Biochemist: The target is phosphohistidine phosphatase from Hyphomicrobiales: MRRLLLLRHAKTEPAAPTLEDRTRALIERGRKDAGKIGAYMETHALVPDRVVLSPAKRVQETWKYMASAFKRAPGATTSEQIYAATPHDVLAVILGTPAPAHSLLIVGHNPSLHEVALMLVASGDIDAREMLREKLPTAGLVIIDFAFDDWSKVHPQCGRLERFITPKTLEVGTR

The starting nanobody, numbered sequentially, is: EVQLVESGGGLVQAGGSLRLSCVASGITIENAALAWYRQPPGNERDWVATILGDLLWYADSVKGRFTVSRDNAKNTLYLQMNSLEPEDTATYYCWDVLRDIWGQGTLVTVSS

The predicted pose of the binder on its target:
């Protein structure tokens, strides 16, 4: 079994003509959401073996706040390939993942992350799959399980949506 | 409106070949994620092959016998099927993965 975790970066300041896109930072809500997703992952044994990040500040900050919730945070690799990526670019990162990594987290951007999630998922809870088809929000976490032991075997429609977690779904479940 | 129209199915003897076509309209197939599926009589649809850019994937049951290609000028996806076996008998569908759009299907019958 191999586990793919796809995370869209958390909420940022709006785009502005005077801001370079790469430097856009998280806002307070985005930092809190990243922390909530990180805490969820720690308590549910979802800390990944391997992490690949976009170079964008919003992704680097999402990882920073998320990883602060981990007892033992894995190292992360930054890949330019994930910034302004096509679905093909994201899939290439997945396919090239070393076999010893049983789980892979990619933190990146829409539309490519959302499109890859939709391409890979063929089964799973109907309601979760419909939510995912509608939207992958900021700090949305998609978990896809594959029934093989080699990342090079990943192809469209080979994955099961194991769960789909968003800041909103965590708020409903928190008491 | 996006439409996918399959053609090229028919009756063929075991060991024979067919080429299926899927003509797309309303999209440009060059960068689309497109797949072939087949539904044997009385069974569920099975994945056959997928293309995205220069990435190609095949089901184990068809590797080495089937080849996917496209002609961007004709906006057409192809499935070349060689060394056909009776187990390949099915209705073949093309599918736009992201848009969730299916063609009507084309029937392939492989006689022993």
């Amino acid at each position: 079994m191999r586990r793919l975790l796809l995370l869209r970066h958390a909420k940022t300041e709006p785009a502005a003509p005077t801001l370079e896109d790469r430097t856009r930072a998280l806002i307070e809500r985005g930092r809190k959401d990243a922390g909530k997703i990180g805490a969820y992952m720690e308590t549910h044994a979802l800390v990944p073996d391997r992490v690949v990040l976009s170079p964008a500040k919003r992704v680097q900050e999402t990882w920073k706040y998320m990883a602060s919730a981990f007892k033992r945070a894995p190292g992360a690799t930054t890949s330019e390939q994930i910034y302004a990526a096509t679905p093909h670019d994201v899939l290439a990162v997945i396919l090239g993942t070393p076999a010893p990594a049983h789980s892979l987290l990619i933190v990146g951007h829409n539309p490519s992350l959302h499109e890859v999630a939709l391409m890979l998922v063929a089964s799973g809870d109907i309601d979760a799959r419909e939510m995912l088809r509608e939207k992958l929000p900021t700090a949305g976490l998609v978990i896809i399980d594959f029934a093989f032991d080699d990342w090079s075997k990943v192809h469209p429609q080979c994955g099961r949506l194991e769960r789909f977690i968003t800041p909103k779904t965590l708020e409903v479940g928190t008491r | 409106e996006v439409q996918l129209v399959e053609s090229g199915g028919g009756l063929v003897q075991a060991g024979g070949s067919l080429r299926l076509s899927c003509v797309a309209s309303g999209i440009t197939i060059e960068n689309a994620a497109l797949a072939w599926y087949r539904q044997p009589p009385g069974n569920e649809r099975d994945w056959v092959a997928t293309i995205l850019g220069d990435l190609l994937w095949y089901a184990d049951s068809v590797k080495g016998r089937f080849t996917v290609s496209r002609d961007n000028a004709k906006n057409t996806l192809y499935l070349q099927m060689n060394s056909l076996e009776p187990e390949d008998t099915a209705t073949y569908y093309c599918w736009d993965v992201l848009r969730d759009i299916w063609g009507q299907g084309t029937l392939v019958t492989v006689s022993s």

Structural biologist: All structures and outcomes here come from computation, so a verdict reflects a predicted interface and not a measured affinity.

Biochemist: What does p.Thr50Leu do in the nanobody's CDR2?

Structural biologist: It is predicted to weaken binding. Thr50 rests against the target's Pro156, whereas the leucine variant cannot be placed reliably. The larger side chain may crowd that spot, but this is an inference. The starting sequence remains the working design.

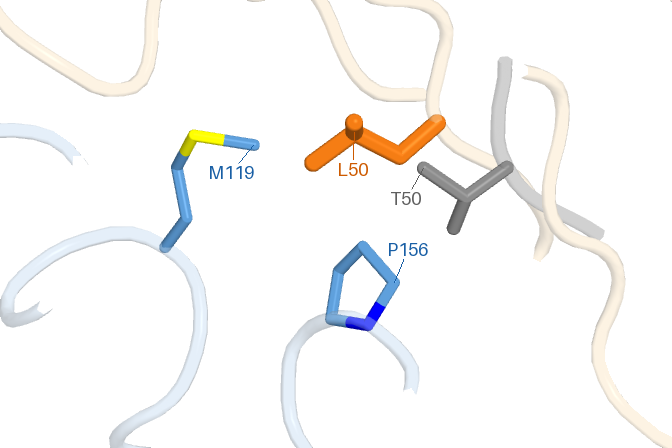
The p.Thr50Leu site with target Met119 and Pro156, showing the old side chain in gray, the new in orange and target residues in blue. The close-ups each come from a single predicted structure, whose polar contacts are dashed; the text goes by what most predictions agree on, which may be fewer bonds.

Biochemist: And p.Leu98Asn, in CDR3?

Structural biologist: That design comes out behind in the prediction. Leu98 lies against the target's Glu115, Leu118 and Met119, and with asparagine the binding arrangement becomes uncertain. A small polar amide probably covers this largely hydrophobic helical patch poorly.

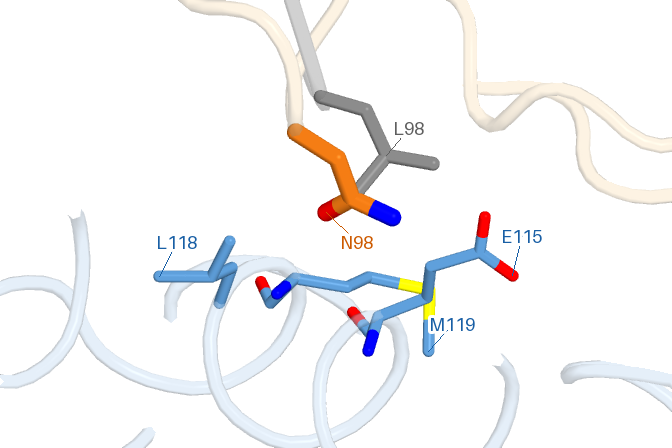
The p.Leu98Asn mutation with target Glu115, Leu118 and Met119.

Biochemist: What about p.Val97Ala, next door?

Structural biologist: It is predicted to bind far worse. Val97 contacts the target's Met119, and the alanine variant has no dependable placement. Removing two methyl groups plausibly leaves a gap beside the methionine.

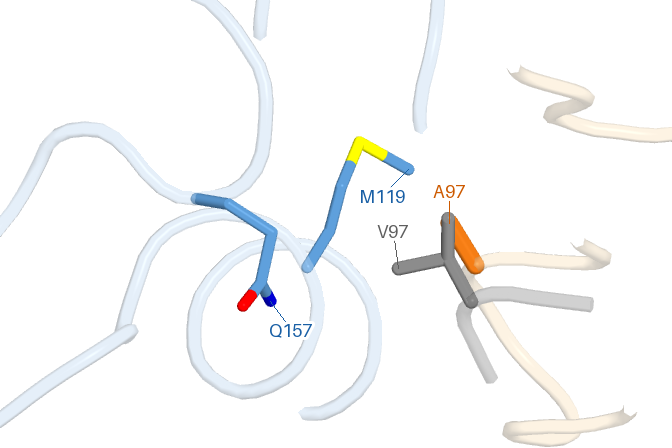
The p.Val97Ala mutation with target Met119 and Gln157.

Biochemist: How does p.Leu98Arg fare?

Structural biologist: It is inferior by the score. Arginine could in principle pair with the target's Glu115, but no trustworthy complex emerges to support that. Leucine's nonpolar contact with target Leu118 and Met119 seems more valuable than a possible salt bridge.

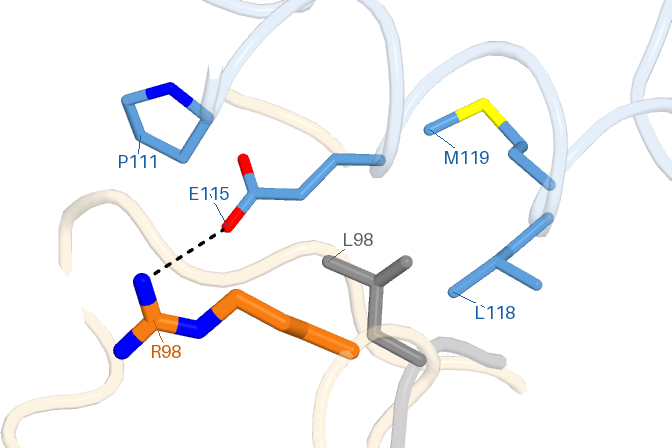
The p.Leu98Arg mutation with target Pro111, Glu115, Leu118 and Met119.

Biochemist: What happens with p.Leu52Gln in CDR2?

Structural biologist: The design falls far behind in the prediction. Leu52 also leans on the target's Met119, and glutamine leaves the nanobody's position unresolved. Burying an amide costs it its hydrogen bonds to water, which a methionine surface would do little to replace.

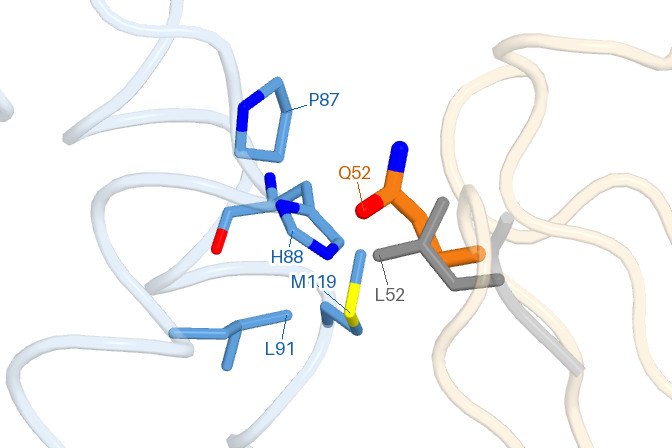
The p.Leu52Gln mutation with target Pro87, His88, Leu91 and Met119.

Biochemist: And p.Val97Ile?

Structural biologist: This is predicted to strengthen binding, and it becomes the working design. Where valine sits against target Met119, isoleucine brushes Leu118, Met119, Arg133, Pro156 and Gln157. These contacts are all light, so they explain little by themselves. The extra carbon may fill the space better, which would fit the alanine result.

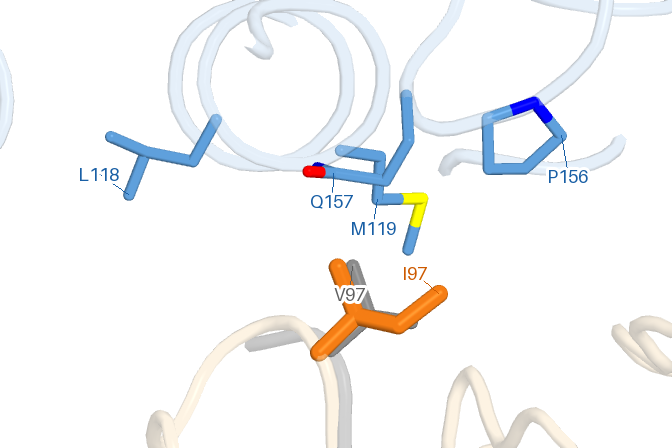
The p.Val97Ile mutation with target Leu118, Met119, Pro156 and Gln157.

Biochemist: Staying in CDR3, what does p.Trp95Phe do?

Structural biologist: The score is essentially unchanged. Tryptophan lies against Gln157 in a target loop, while phenylalanine only grazes it. The larger ring appears dispensable, though with no gain the working design keeps Trp95.

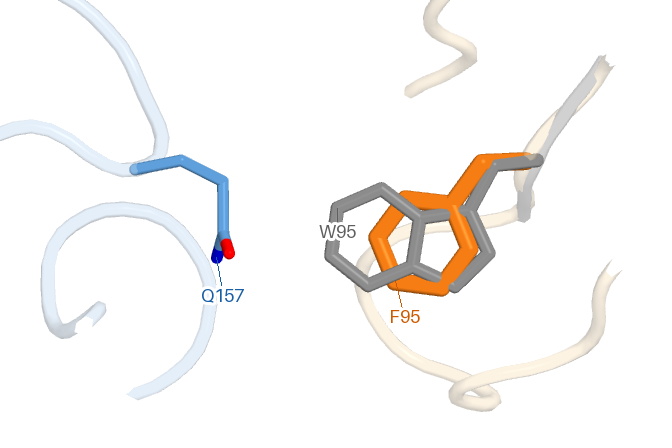
The p.Trp95Phe mutation with target Gln157.

Biochemist: What about p.Asp54Thr in CDR2?

Structural biologist: It comes out level in the prediction. Aspartate and threonine both hydrogen-bond to the target's His88, suggesting that a short polar side chain suffices without a negative charge. Asp54 stays.

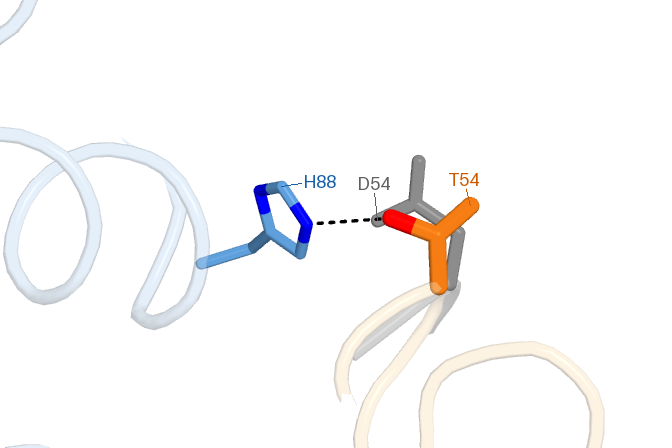
The p.Asp54Thr mutation with target His88.

Biochemist: How do p.Trp57Glu in CDR2 and p.Leu98Ile do together?

Structural biologist: The pair is predicted to weaken binding greatly. Trp57 hydrogen-bonds to the backbone of target Val154 and lies against His155 and Pro156, while Leu98 covers target Glu115, Leu118 and Met119. The double mutant has no reliable placement. Glutamate lacks the indole's broad face and hydrogen-bond donor, and isoleucine branches closer to the backbone than leucine. Either could matter, and this design cannot separate them.

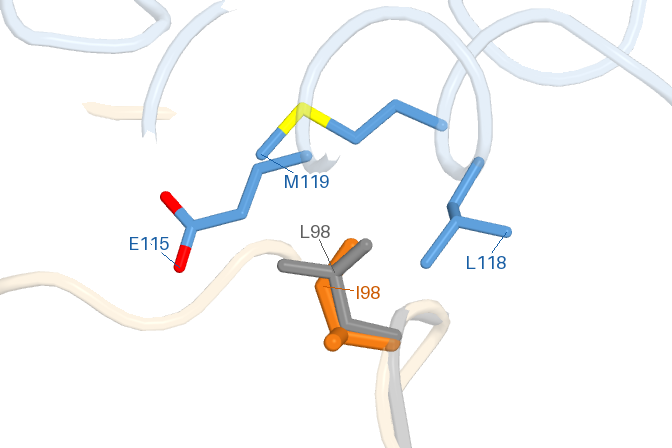
The p.Leu98Ile mutation, with the variant laid onto the earlier design's pose, beside target Glu115, Leu118 and Met119.

Biochemist: And p.Asp54Gln?

Structural biologist: It is predicted to bind worse. The hydrogen bond to target His88 gives way to a glancing contact, and although the nanobody's Leu55 gains contact with target Leu91, that does not compensate. Glutamine may be too long to make the bond that aspartate and threonine both manage.

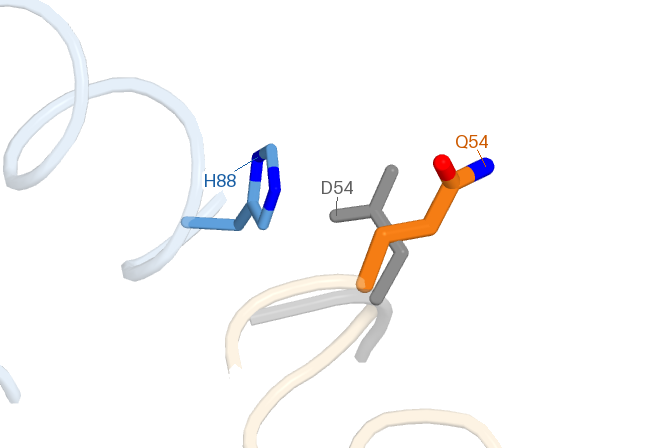
The p.Asp54Gln mutation with target His88.

Biochemist: What is the outcome for p.Leu98Lys?

Structural biologist: It is far inferior by the score. Leucine's contacts with target Glu115, Leu118 and Met119 give way to an uncertain complex. As with arginine, a positive charge seems ill-suited here despite the nearby glutamate. Without dependable structures, I cannot say why lysine costs more.

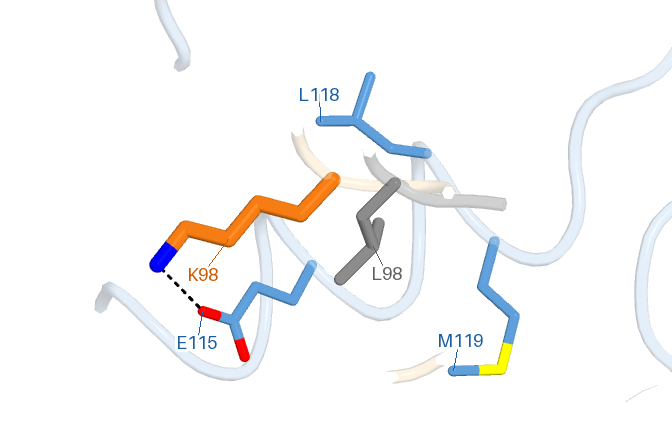
The p.Leu98Lys mutation with target Glu115, Leu118 and Met119.

Biochemist: What about p.Leu52Tyr together with p.Leu98Met?

Structural biologist: That design comes out ahead in the prediction, so both mutations join Ile97 in the working design. Leu52 contacts target Pro87 and Met119 by this stage. Tyrosine keeps those, adds His88 and Leu91, and hydrogen-bonds to the His88 backbone. Met98, flexible and nonpolar, retains leucine's contacts with target Glu115, Leu118 and Met119. The new interactions point toward tyrosine, but this comparison alone cannot assign the credit.

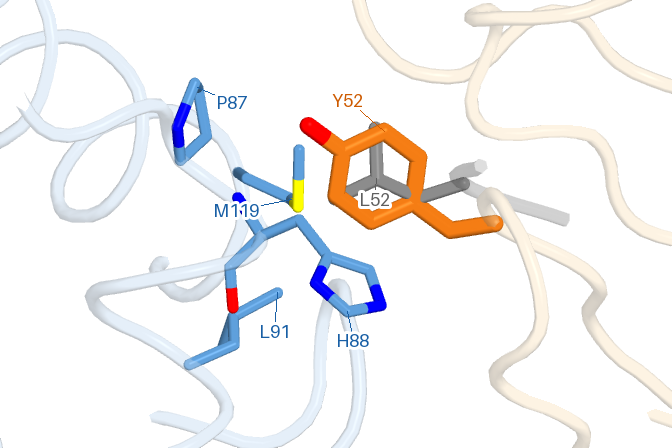
The p.Leu52Tyr mutation with target Pro87, His88, Leu91 and Met119.

Biochemist: From there, what does p.Tyr52Val do?

Structural biologist: Predicted binding weakens. Valine still meets target His88 and Leu91 but loses Pro87, Met119 and the backbone hydrogen bond. The nanobody's Trp57 picks up target Leu95 without making good the loss. Valine is probably too short to span this site.

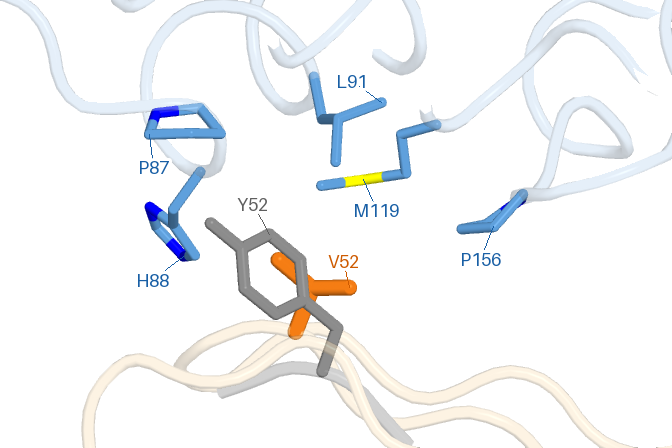
The p.Tyr52Val mutation with target Pro87, His88, Leu91, Met119 and Pro156.

Biochemist: And p.Tyr52Leu, with Met98 still in place?

Structural biologist: It is inferior to the working design by the score. Leucine holds only target Met119, the hydrogen bond disappears, and the nanobody's Met98 loses contact with target Leu118. This isolates a benefit from Tyr52, which stays, and its ring and hydrogen bond are the likely reasons. Whether Met98 helps by itself remains open.

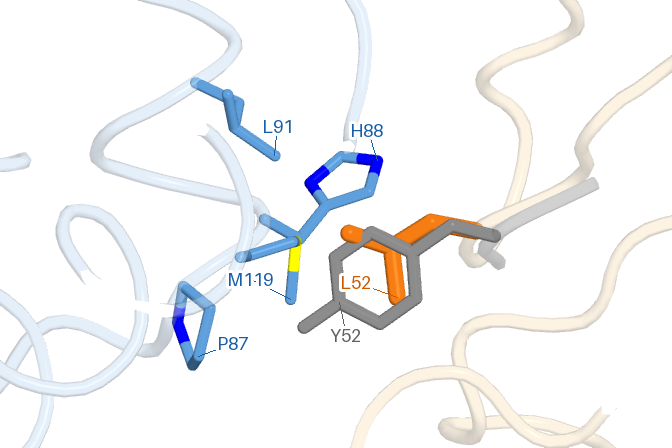
The p.Tyr52Leu mutation with target Pro87, His88, Leu91 and Met119.

Biochemist: What does p.Ala33Val do in CDR1?

Structural biologist: It is superior by the score and enters the working design. Alanine now only skims the target's Met119, whereas valine settles against both Met119 and Pro156. Its added methyl groups probably fill a hydrophobic gap between helix and loop.

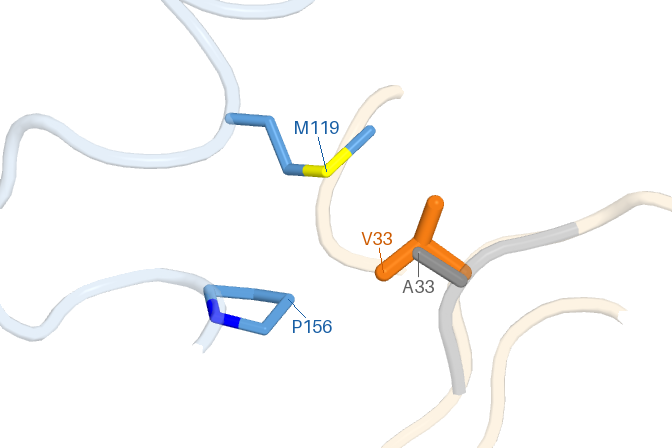
The p.Ala33Val mutation with target Met119 and Pro156.

Biochemist: Which design is best overall?

Structural biologist: The one carrying p.Ala33Val, p.Leu52Tyr, p.Val97Ile and p.Leu98Met. It has a confidently modelled interface and is predicted to bind far better than the start.

Its sequence is: EVQLVESGGGLVQAGGSLRLSCVASGITIENAVLAWYRQPPGNERDWVATIYGDLLWYADSVKGRFTVSRDNAKNTLYLQMNSLEPEDTATYYCWDIMRDIWGQGTLVTVSS

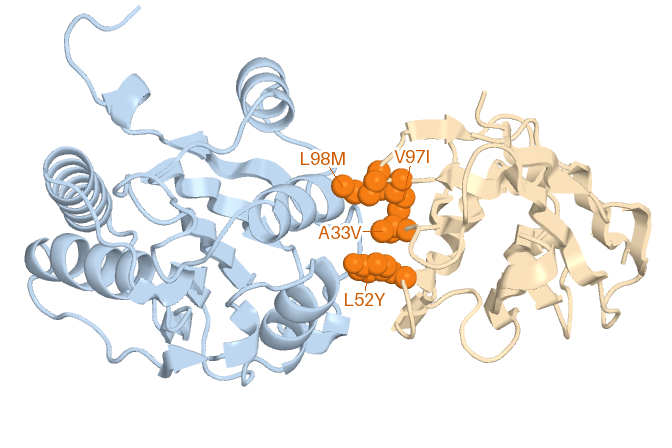
The whole final complex, with the target pale blue, the nanobody pale orange and side chains that differ from the start as orange spheres.

Biochemist: So what does this target want from a binder?

Structural biologist: The predictions favor well-fitted hydrophobic coverage around the target's Met119, with a few precise hydrogen bonds. On the nanobody, that means valine at 33, a sizeable nonpolar residue such as leucine or methionine at 98, and tyrosine at 52 to span target Pro87, His88, Leu91 and Met119 and bond to the His88 backbone. Position 54 suits a short polar partner for target His88, either aspartate or threonine.

Along the target's loop, the predictions favor nanobody Thr50 beside Pro156, and Ile97 and an aromatic residue at 95 beside Gln157. The nanobody's Trp57 contacts target Leu91, His155 and Pro156 and bonds to the Val154 backbone, though it is never changed alone. Framework Trp47 meets target His155, and nanobody Leu55 meets target His88, Leu91 and Leu95, but neither is varied.

The predictions argue against asparagine or a positive charge at 98, alanine at 97, leucine at 50, glutamine at 52 or 54, and trading Tyr52 for a smaller aliphatic side chain.